# Side-chain replacements in a minibinder against a Vibrio anguillarum 3'-5' exonuclease

Target, the exonuclease (possibly a single domain of it): MSWKQLNLENSVILDTETTGLDSDARICEISIIDALSGDVLYSNLVSPLRSIPDDAQKIHGITDADVQSSPSFDYVWNEIKSILF

Starting minibinder, 65 residues: MSASFIERQAREFLRNFLDGRAPRSPPPLRPGDHVLIDKSEGKVYFIDEDGDVVVVLDLEELRRR

Computed backbone of the complex, before any changes:
Amino acid sequence: MSWKQLNLENSVILDTETTGLDSDARICEISIIDALSGDVLYSNLVSPLRSIPDDAQKIHGITDADVQSSPSFDYVWNEIKSILF
Amino acid sequence: MSASFIERQAREFLRNFLDGRAPRSPPPLRPGDHVLIDKSEGKVYFIDEDGDVVVVLDLEELRRR
């Protein structure tokens, strides 16, 4: 079943980029999109508090320099929790 | 990675999210995957790169655990 067949009026899409796919991975970017309109409701880089491996960087293009002064996930969470719920 | 492992990872991520804690790990997503949150129905859909729903979680059930 395609997600576009769902009733999207009260739905958002959460996208993240990460330092990898293992259990030790951390978020380095968060985007929240209105599922119906496609409007971006939130977008920010997130400091993962560790280096971003080259193979992750090749996939999404985010570098250690890009996130150097970005907020940590704890700060970002306080901005997005009312958007998600 | 098995489907049960992916579901377990998704539940842990969402539980942390619901409690306002920073998750230790990302959602169990691959490039092209998405997480859709239906706020009115209280459901979370994990969606693959083909646009197909592969995991459905109930937010209220997660809070009871």
């Amino acid at each position: 079943m395609s997600w576009k067949q769902l009733n999207l009026e009260n739905s958002v899409i959460l996208d993240t980029e990460t330092t990898g796919l293992d259990s030790d991975a951390r978020i380095c970017e968060i985007s929240i999109i209105d599922a119906l309109s496609g409007d971006v409701l939130y977008s920010n880089l997130v400091s993962p508090l560790r280096s971003i491996p080259d193979d992750a960087q090749k996939i999404h293009g985010i570098t250690d320099a890009d996130v150097q002064s970005s907020p940590s996930f704890d700060y970002v969470w306080n901005e997005i929790k009312s958007i998600l719920f | 990675m098995s489907a049960s492992f992916i579901e377990r990872q998704a539940r842990e991520f969402l539980r942390n999210f619901l409690d306002g804690r920073a998750p230790r790990s990302p959602p169990p997503l691959r490039p092209g995957d998405h997480v859709l949150i239906d706020k009115s129905e209280g459901k979370v859909y994990f969606i693959d790169e083909d646009g197909d729903v592969v995991v459905v979680l109930d937010l209220e059930e997660l809070r009871r655990r």

The binding site centred on a target strand running from Ser11 to Thr16. The binder's first strand paired with it through backbone hydrogen bonds, from binder Val35 to target Leu14 and from binder Ile37 to target Val12. The binder's first helix covered a hydrophobic patch formed by target Leu14, Phe73, Trp77, Leu84 and Phe85, and the long loop after that helix passed target Arg26. The binder's second strand and the following loop met the target's N-terminal segment around Trp3.

Every structure and binding effect described here was computed, and none was measured. Each mutant was made from the working design, the best one up to that point, and replacements always refer to the binder.

## The long loop and the paired strand

The first mutant, P23N+L29V+L36M, left predicted binding about the same. Binder Asn23 traded proline's contact with target Phe73 for packing and a backbone hydrogen bond with target Arg26. On the binder's strand, Met36 reached target Leu8 but gave up Trp3. These exchanges may have balanced, and the starting sequence remained the working design.

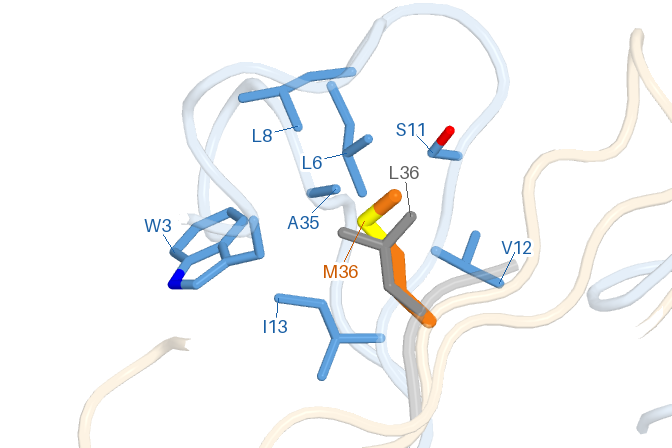
L36M is shown with the old side chain in gray, the new one in orange, and target residues, including Trp3, Leu8 and Ile13, in blue. The close-ups each come from a single predicted structure, whose polar contacts are dashed; the text follows the consensus of the predictions, so the two can differ.

V35I+L36I+K39R+G51N was neither favored nor disfavored by the calculation. Binder Ile36 lost most of leucine's packing, and hydrogen bonds to target Trp3 and Asp15 disappeared. Binder Arg39 added a bond to the backbone of target Asn10, which, with the intact strand pairing, may have compensated.

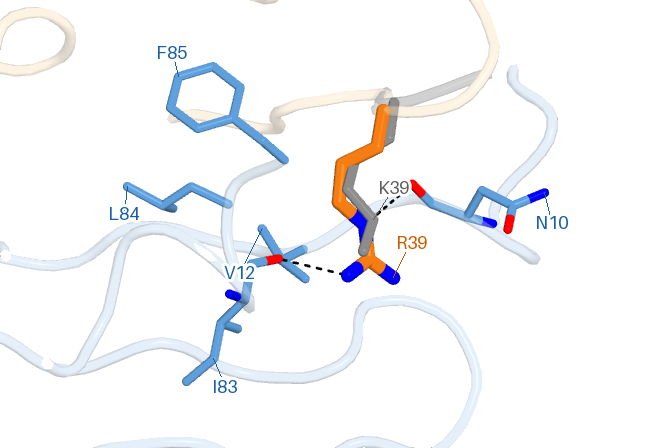
K39R is shown beside target Asn10, Ile83, Leu84 and Phe85.

With R24E+P26S+D33A+D52N, the modelled interaction was essentially unchanged. Binder Glu24 removed a positive charge from beside target Arg26, but binder Ser26 kept only the target Thr18 contact, losing Ala25. The hydrogen bond from binder His34 to target Asp15 also went, so any relief of repulsion was perhaps offset.

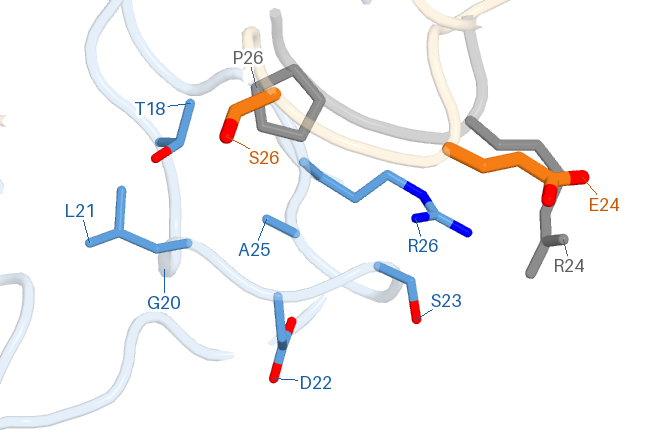
P26S and R24E appear near target Thr18, Ala25 and Arg26.

## The hydrophobic patch and the end of the strand

Predicted binding was stronger for F13W+F17M+A22Q+S25A, which became the working design. In the binder's helix, the larger Trp13 reached target Leu14, while Met17 retained only target Phe73 from phenylalanine's broad footprint. Binder Leu14 now rested against target Phe85. In the loop, binder Gln22 added packing against target Arg26 and a hydrogen bond to the backbone of target Ile27, which an alanine side chain cannot make. Both the redistributed bulk and the new bond could have helped.

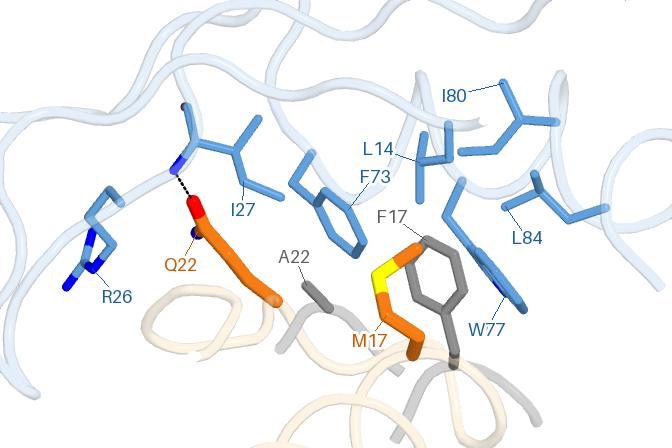
F17M and A22Q are drawn with target Arg26, Ile27, Phe73 and Trp77.

The calculation favored D33A+D38S+S40L, and these replacements were carried forward too. All three positions only grazed the target before and after, so the contacts did not explain the gain. Removing two aspartates near target Asp15 and Glu9 may have eased repulsion from an acidic surface.

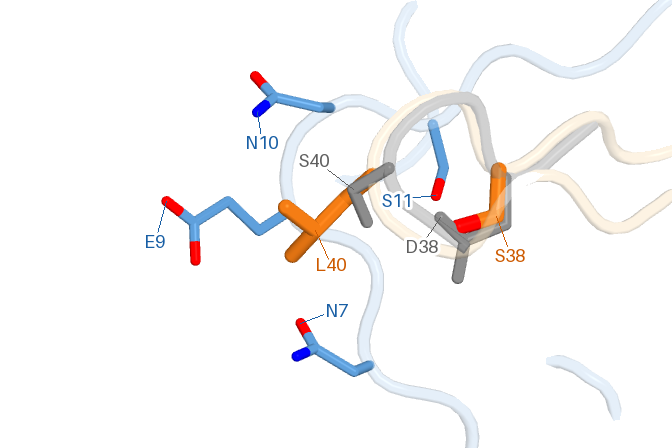
D38S and S40L lie alongside target Asn7, Glu9, Asn10 and Ser11.

M17F+Q22A+S38D+L40S, which restored four starting residues, was inferior by the score and was dropped. Binder Phe17 covered more of the hydrophobic patch than methionine had, but binder Leu14 left target Phe85, and binder Ala22 lost the bond to target Ile27. Binder Lys39 also lost a bond to the backbone of target Ser82. Broader packing at one position evidently did not ensure a better interface overall.

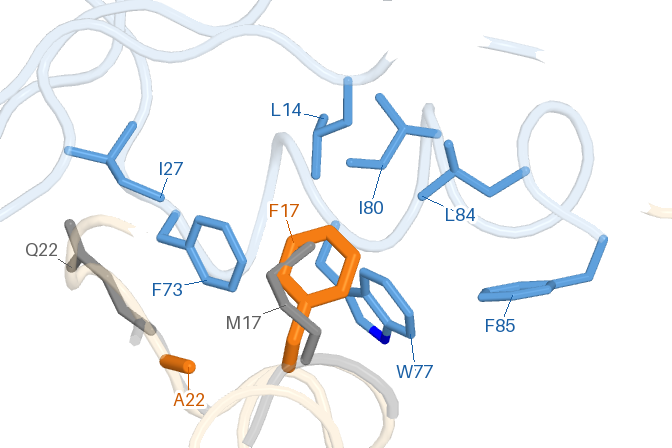
M17F and Q22A are shown with target Leu14, Ile27, Phe73 and Trp77.

## The paired strand and its flanks

The modelled interaction got weaker with R21S+V35I+D52E. Binder Ile35 added packing against target Leu14, and binder Glu52 bonded to the backbone of target Met1 and Ser2. However, binder Ser21 lost arginine's light contact with target Phe73, and binder Arg24 left target Ser23. The contacts gave no clear explanation, although the more negative charge may have suited this acidic target poorly.

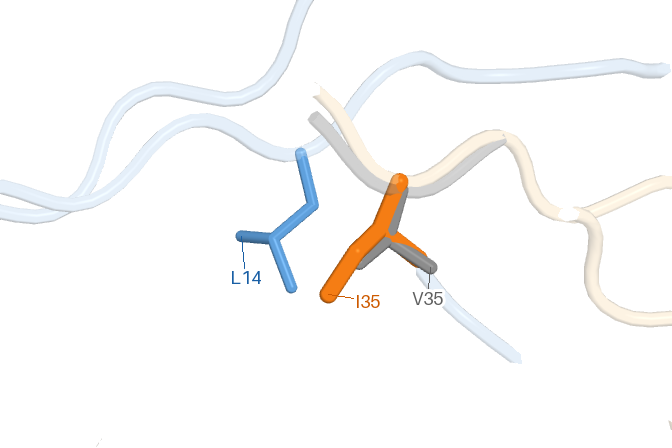
V35I is drawn opposite target Leu14.

W13F+Q22E+V35I+D52N was disfavored by the calculation. The smaller binder Phe13 scarcely reached target Leu14. Binder Glu22 kept target Phe73 but lost Arg26 and the bond to target Ile27, plausibly because a carboxylate cannot donate a hydrogen bond as glutamine's amide can. Either loss could have mattered.

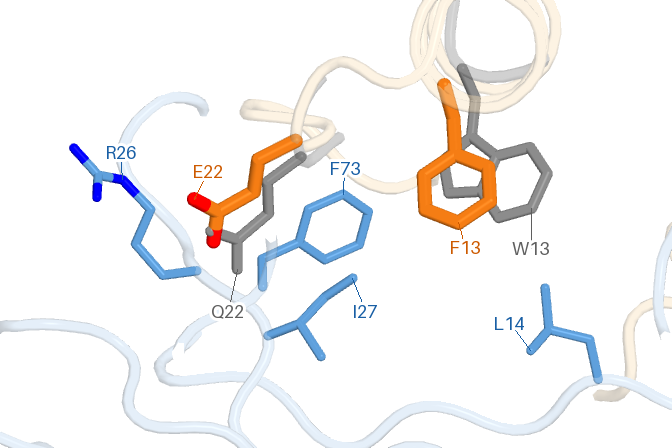
Q22E and W13F appear with target Leu14, Arg26, Ile27 and Phe73.

For L14E+P31R+I37V, predicted binding was much weaker. Binder Glu14 abandoned target Phe85, and its helix neighbours Trp13, Met17 and Leu18 each lost packing. Binder Val37 preserved the strand pairing but also lost target Phe85. A new salt bridge from binder Arg31 to target Glu17 apparently could not make up for this disruption of the hydrophobic face.

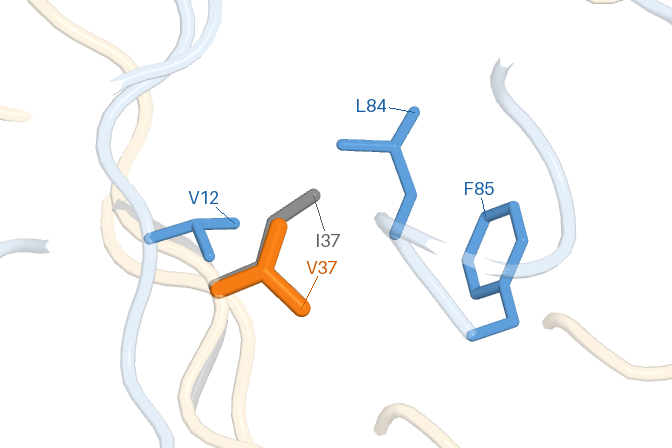
I37V is shown among target Val12, Leu84 and Phe85.

R24A+V35I+L36V+G51N was about level with the working design by the score and was not adopted. The shorter binder Val36 kept target Trp3 but lost Ser11 and Ile13. In possible compensation, binder Asn51 added packing and a hydrogen bond to target Trp3, and binder Ile35 lay against target Leu14. Binder Ala24 touched target Ser23, as arginine had.

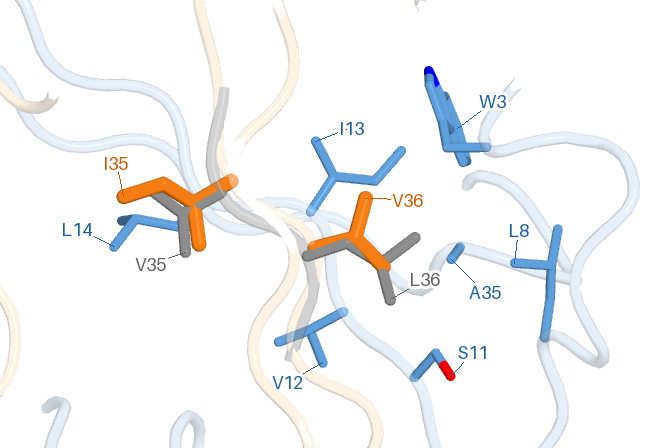
L36V and V35I are drawn with target Trp3, Ser11, Ile13 and Leu14.

## The loops and the helical face

L18I+R24E+A33L made the modelled interaction weaker. Binder Glu24 formed salt bridges with target Arg26 and Arg50, and binder Ile18 reached target Trp77. Meanwhile, binder Met17 lost that tryptophan, and binder His34 lost target Ile13. Exposed salt bridges often yield little because their charges must shed water, so the packing losses may have dominated.

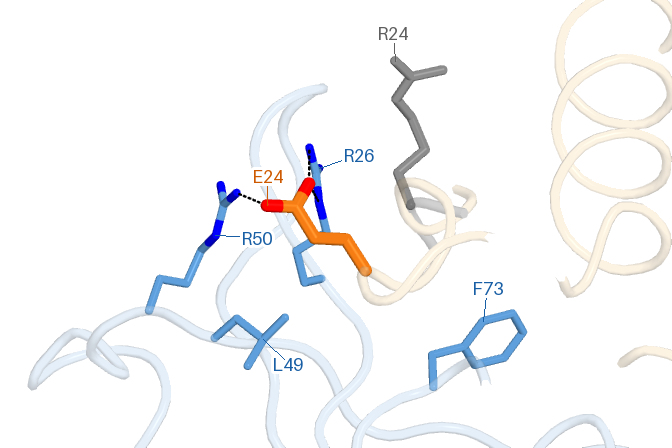
R24E is shown near target Arg26 and Arg50, with the old binder laid onto the new pose.

Q9E+E41N+G42N+D52N was superior by the score and became the working design. Binder positions 9, 41 and 42 had no consistent contact with the target in either form, and position 52 only brushed target Met1 and Ser2. The contacts left the gain unexplained, though an effect on the binder's own conformation or charge was possible.

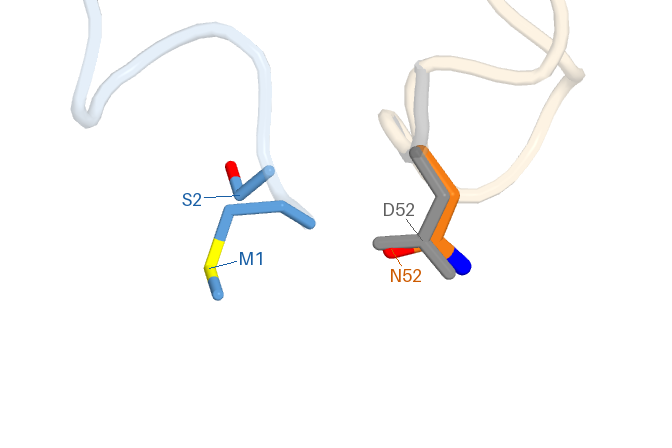
D52N appears beside target Met1 and Ser2.

The calculation strongly disfavored M17F+P26H+H34K. Binder Phe17 spread onto target Leu14, Ile80 and Leu84, but binder positions 14, 17 and 37 all lost target Phe85. Binder His26 lost proline's light contact with target Thr16, while binder Lys34 gained a salt bridge to target Asp15. Restoring Phe17 had now twice accompanied lost packing on target Phe85, suggesting that flexible methionine fitted better beside binder Trp13, although neither mutant isolated the replacement.

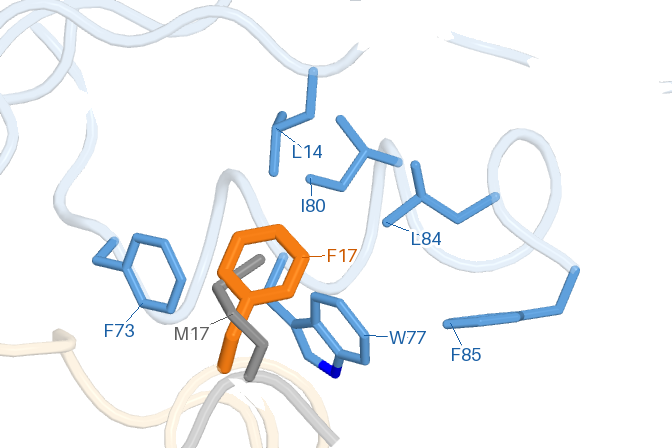
M17F is drawn with target Leu14, Phe73, Trp77, Ile80, Leu84 and Phe85.

Predicted binding was far weaker with L14M+A25V+P26F+L59R. Binder Val25 gained packing against target Thr18, Leu21 and Ala25, but binder Phe26 found no lasting partner. Binder Met14 and Arg59 still touched target Phe85, whereas binder Met17 no longer did. A charge beside that ring, or the loss of proline's restraint on the loop, may have been costly.

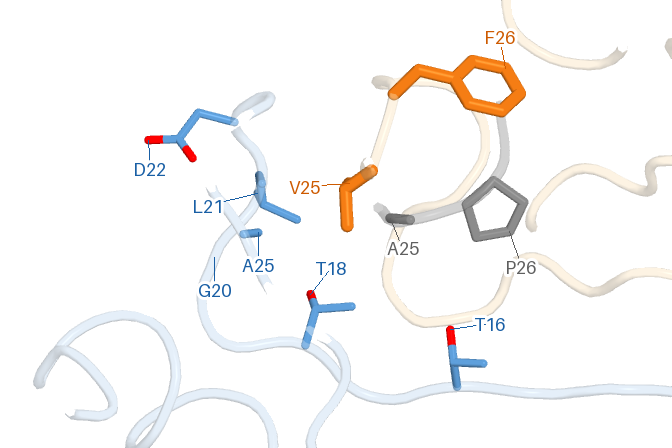
A25V and P26F are shown near target Thr16, Thr18, Leu21 and Ala25.

R21Q+A25P+P26V+R63K proved inferior by the score. Binder Pro25 settled against target Leu21 and Ala25, but binder Val26 lost touch with target Thr16. Binder positions 21 and 63 stayed peripheral. So small a loss of contact explained little, and shifting the proline may instead have altered the loop's preferred shape.

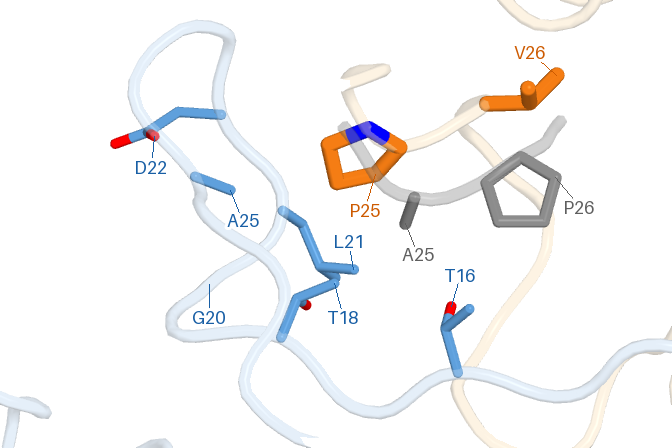
A25P and P26V appear with target Thr16, Leu21 and Ala25.

## The strand and its adjoining turn

With V35T+K39R+N52Q+R63L, the modelled interaction got much weaker. Binder Thr35 kept the strand pairing but placed a hydroxyl near hydrophobic target Leu14. Binder Arg39 lost the bond to target Ser82, and binder Met17 lost target Phe85, although binder Gln52 gained a bond to the backbone of target Met1. K39R had appeared earlier in a neutral mutant, before the Ser82 bond existed, so its share of the loss was uncertain.

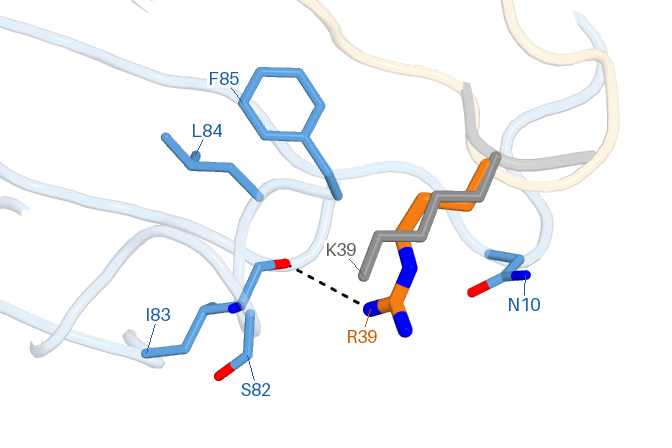
K39R is drawn with target Asn10, Ser82, Ile83 and Phe85.

## The whole interface

The best design combined F13W+F17M+A22Q+S25A, D33A+D38S+S40L and Q9E+E41N+G42N+D52N. Its predicted binding was far stronger than that of the starting design, and its interface was modelled with confidence.

Final sequence: MSASFIEREAREWLRNMLDGRQPRAPPPLRPGAHVLISKLNNKVYFIDEDGNVVVVLDLEELRRR

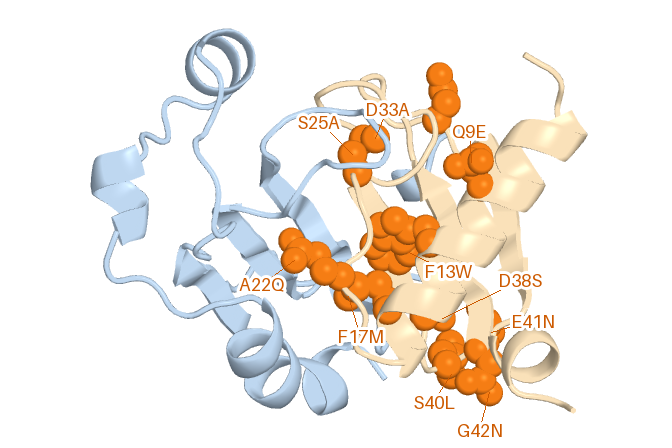
The final complex is shown with the target in pale blue, the binder in pale orange, and side chains that differ from the start as orange spheres.

Because replacements always came in groups, preferences at single positions remained inferences. The predictions favored a binder that paired its Val35 and Ile37 with the target strand and capped the backbone of target Ser82 and Ile83 with Lys39. Nonpolar binder side chains covered the rest: Trp13, Leu14, Met17, Leu18, Ile37 and Leu59 on the hydrophobic patch, and Leu36, Ile47 and Val53 around target Trp3. In the binder's long loop, the favored pattern was a hydrogen-bond donor, Gln22, facing target Ile27, with Pro26 retained, although serine there was tolerated in one mutant. Binder position 36 accepted several nonpolar side chains.

The calculation disfavored mutants that put charge at binder positions 14 or 59, a polar group at 35, larger or branched residues at 26, or phenylalanine at 17 alongside Trp13. No mutant with a new salt bridge was favored. Above all, the predictions favored keeping the backbone hydrogen bonds and the nonpolar cover around target Phe85.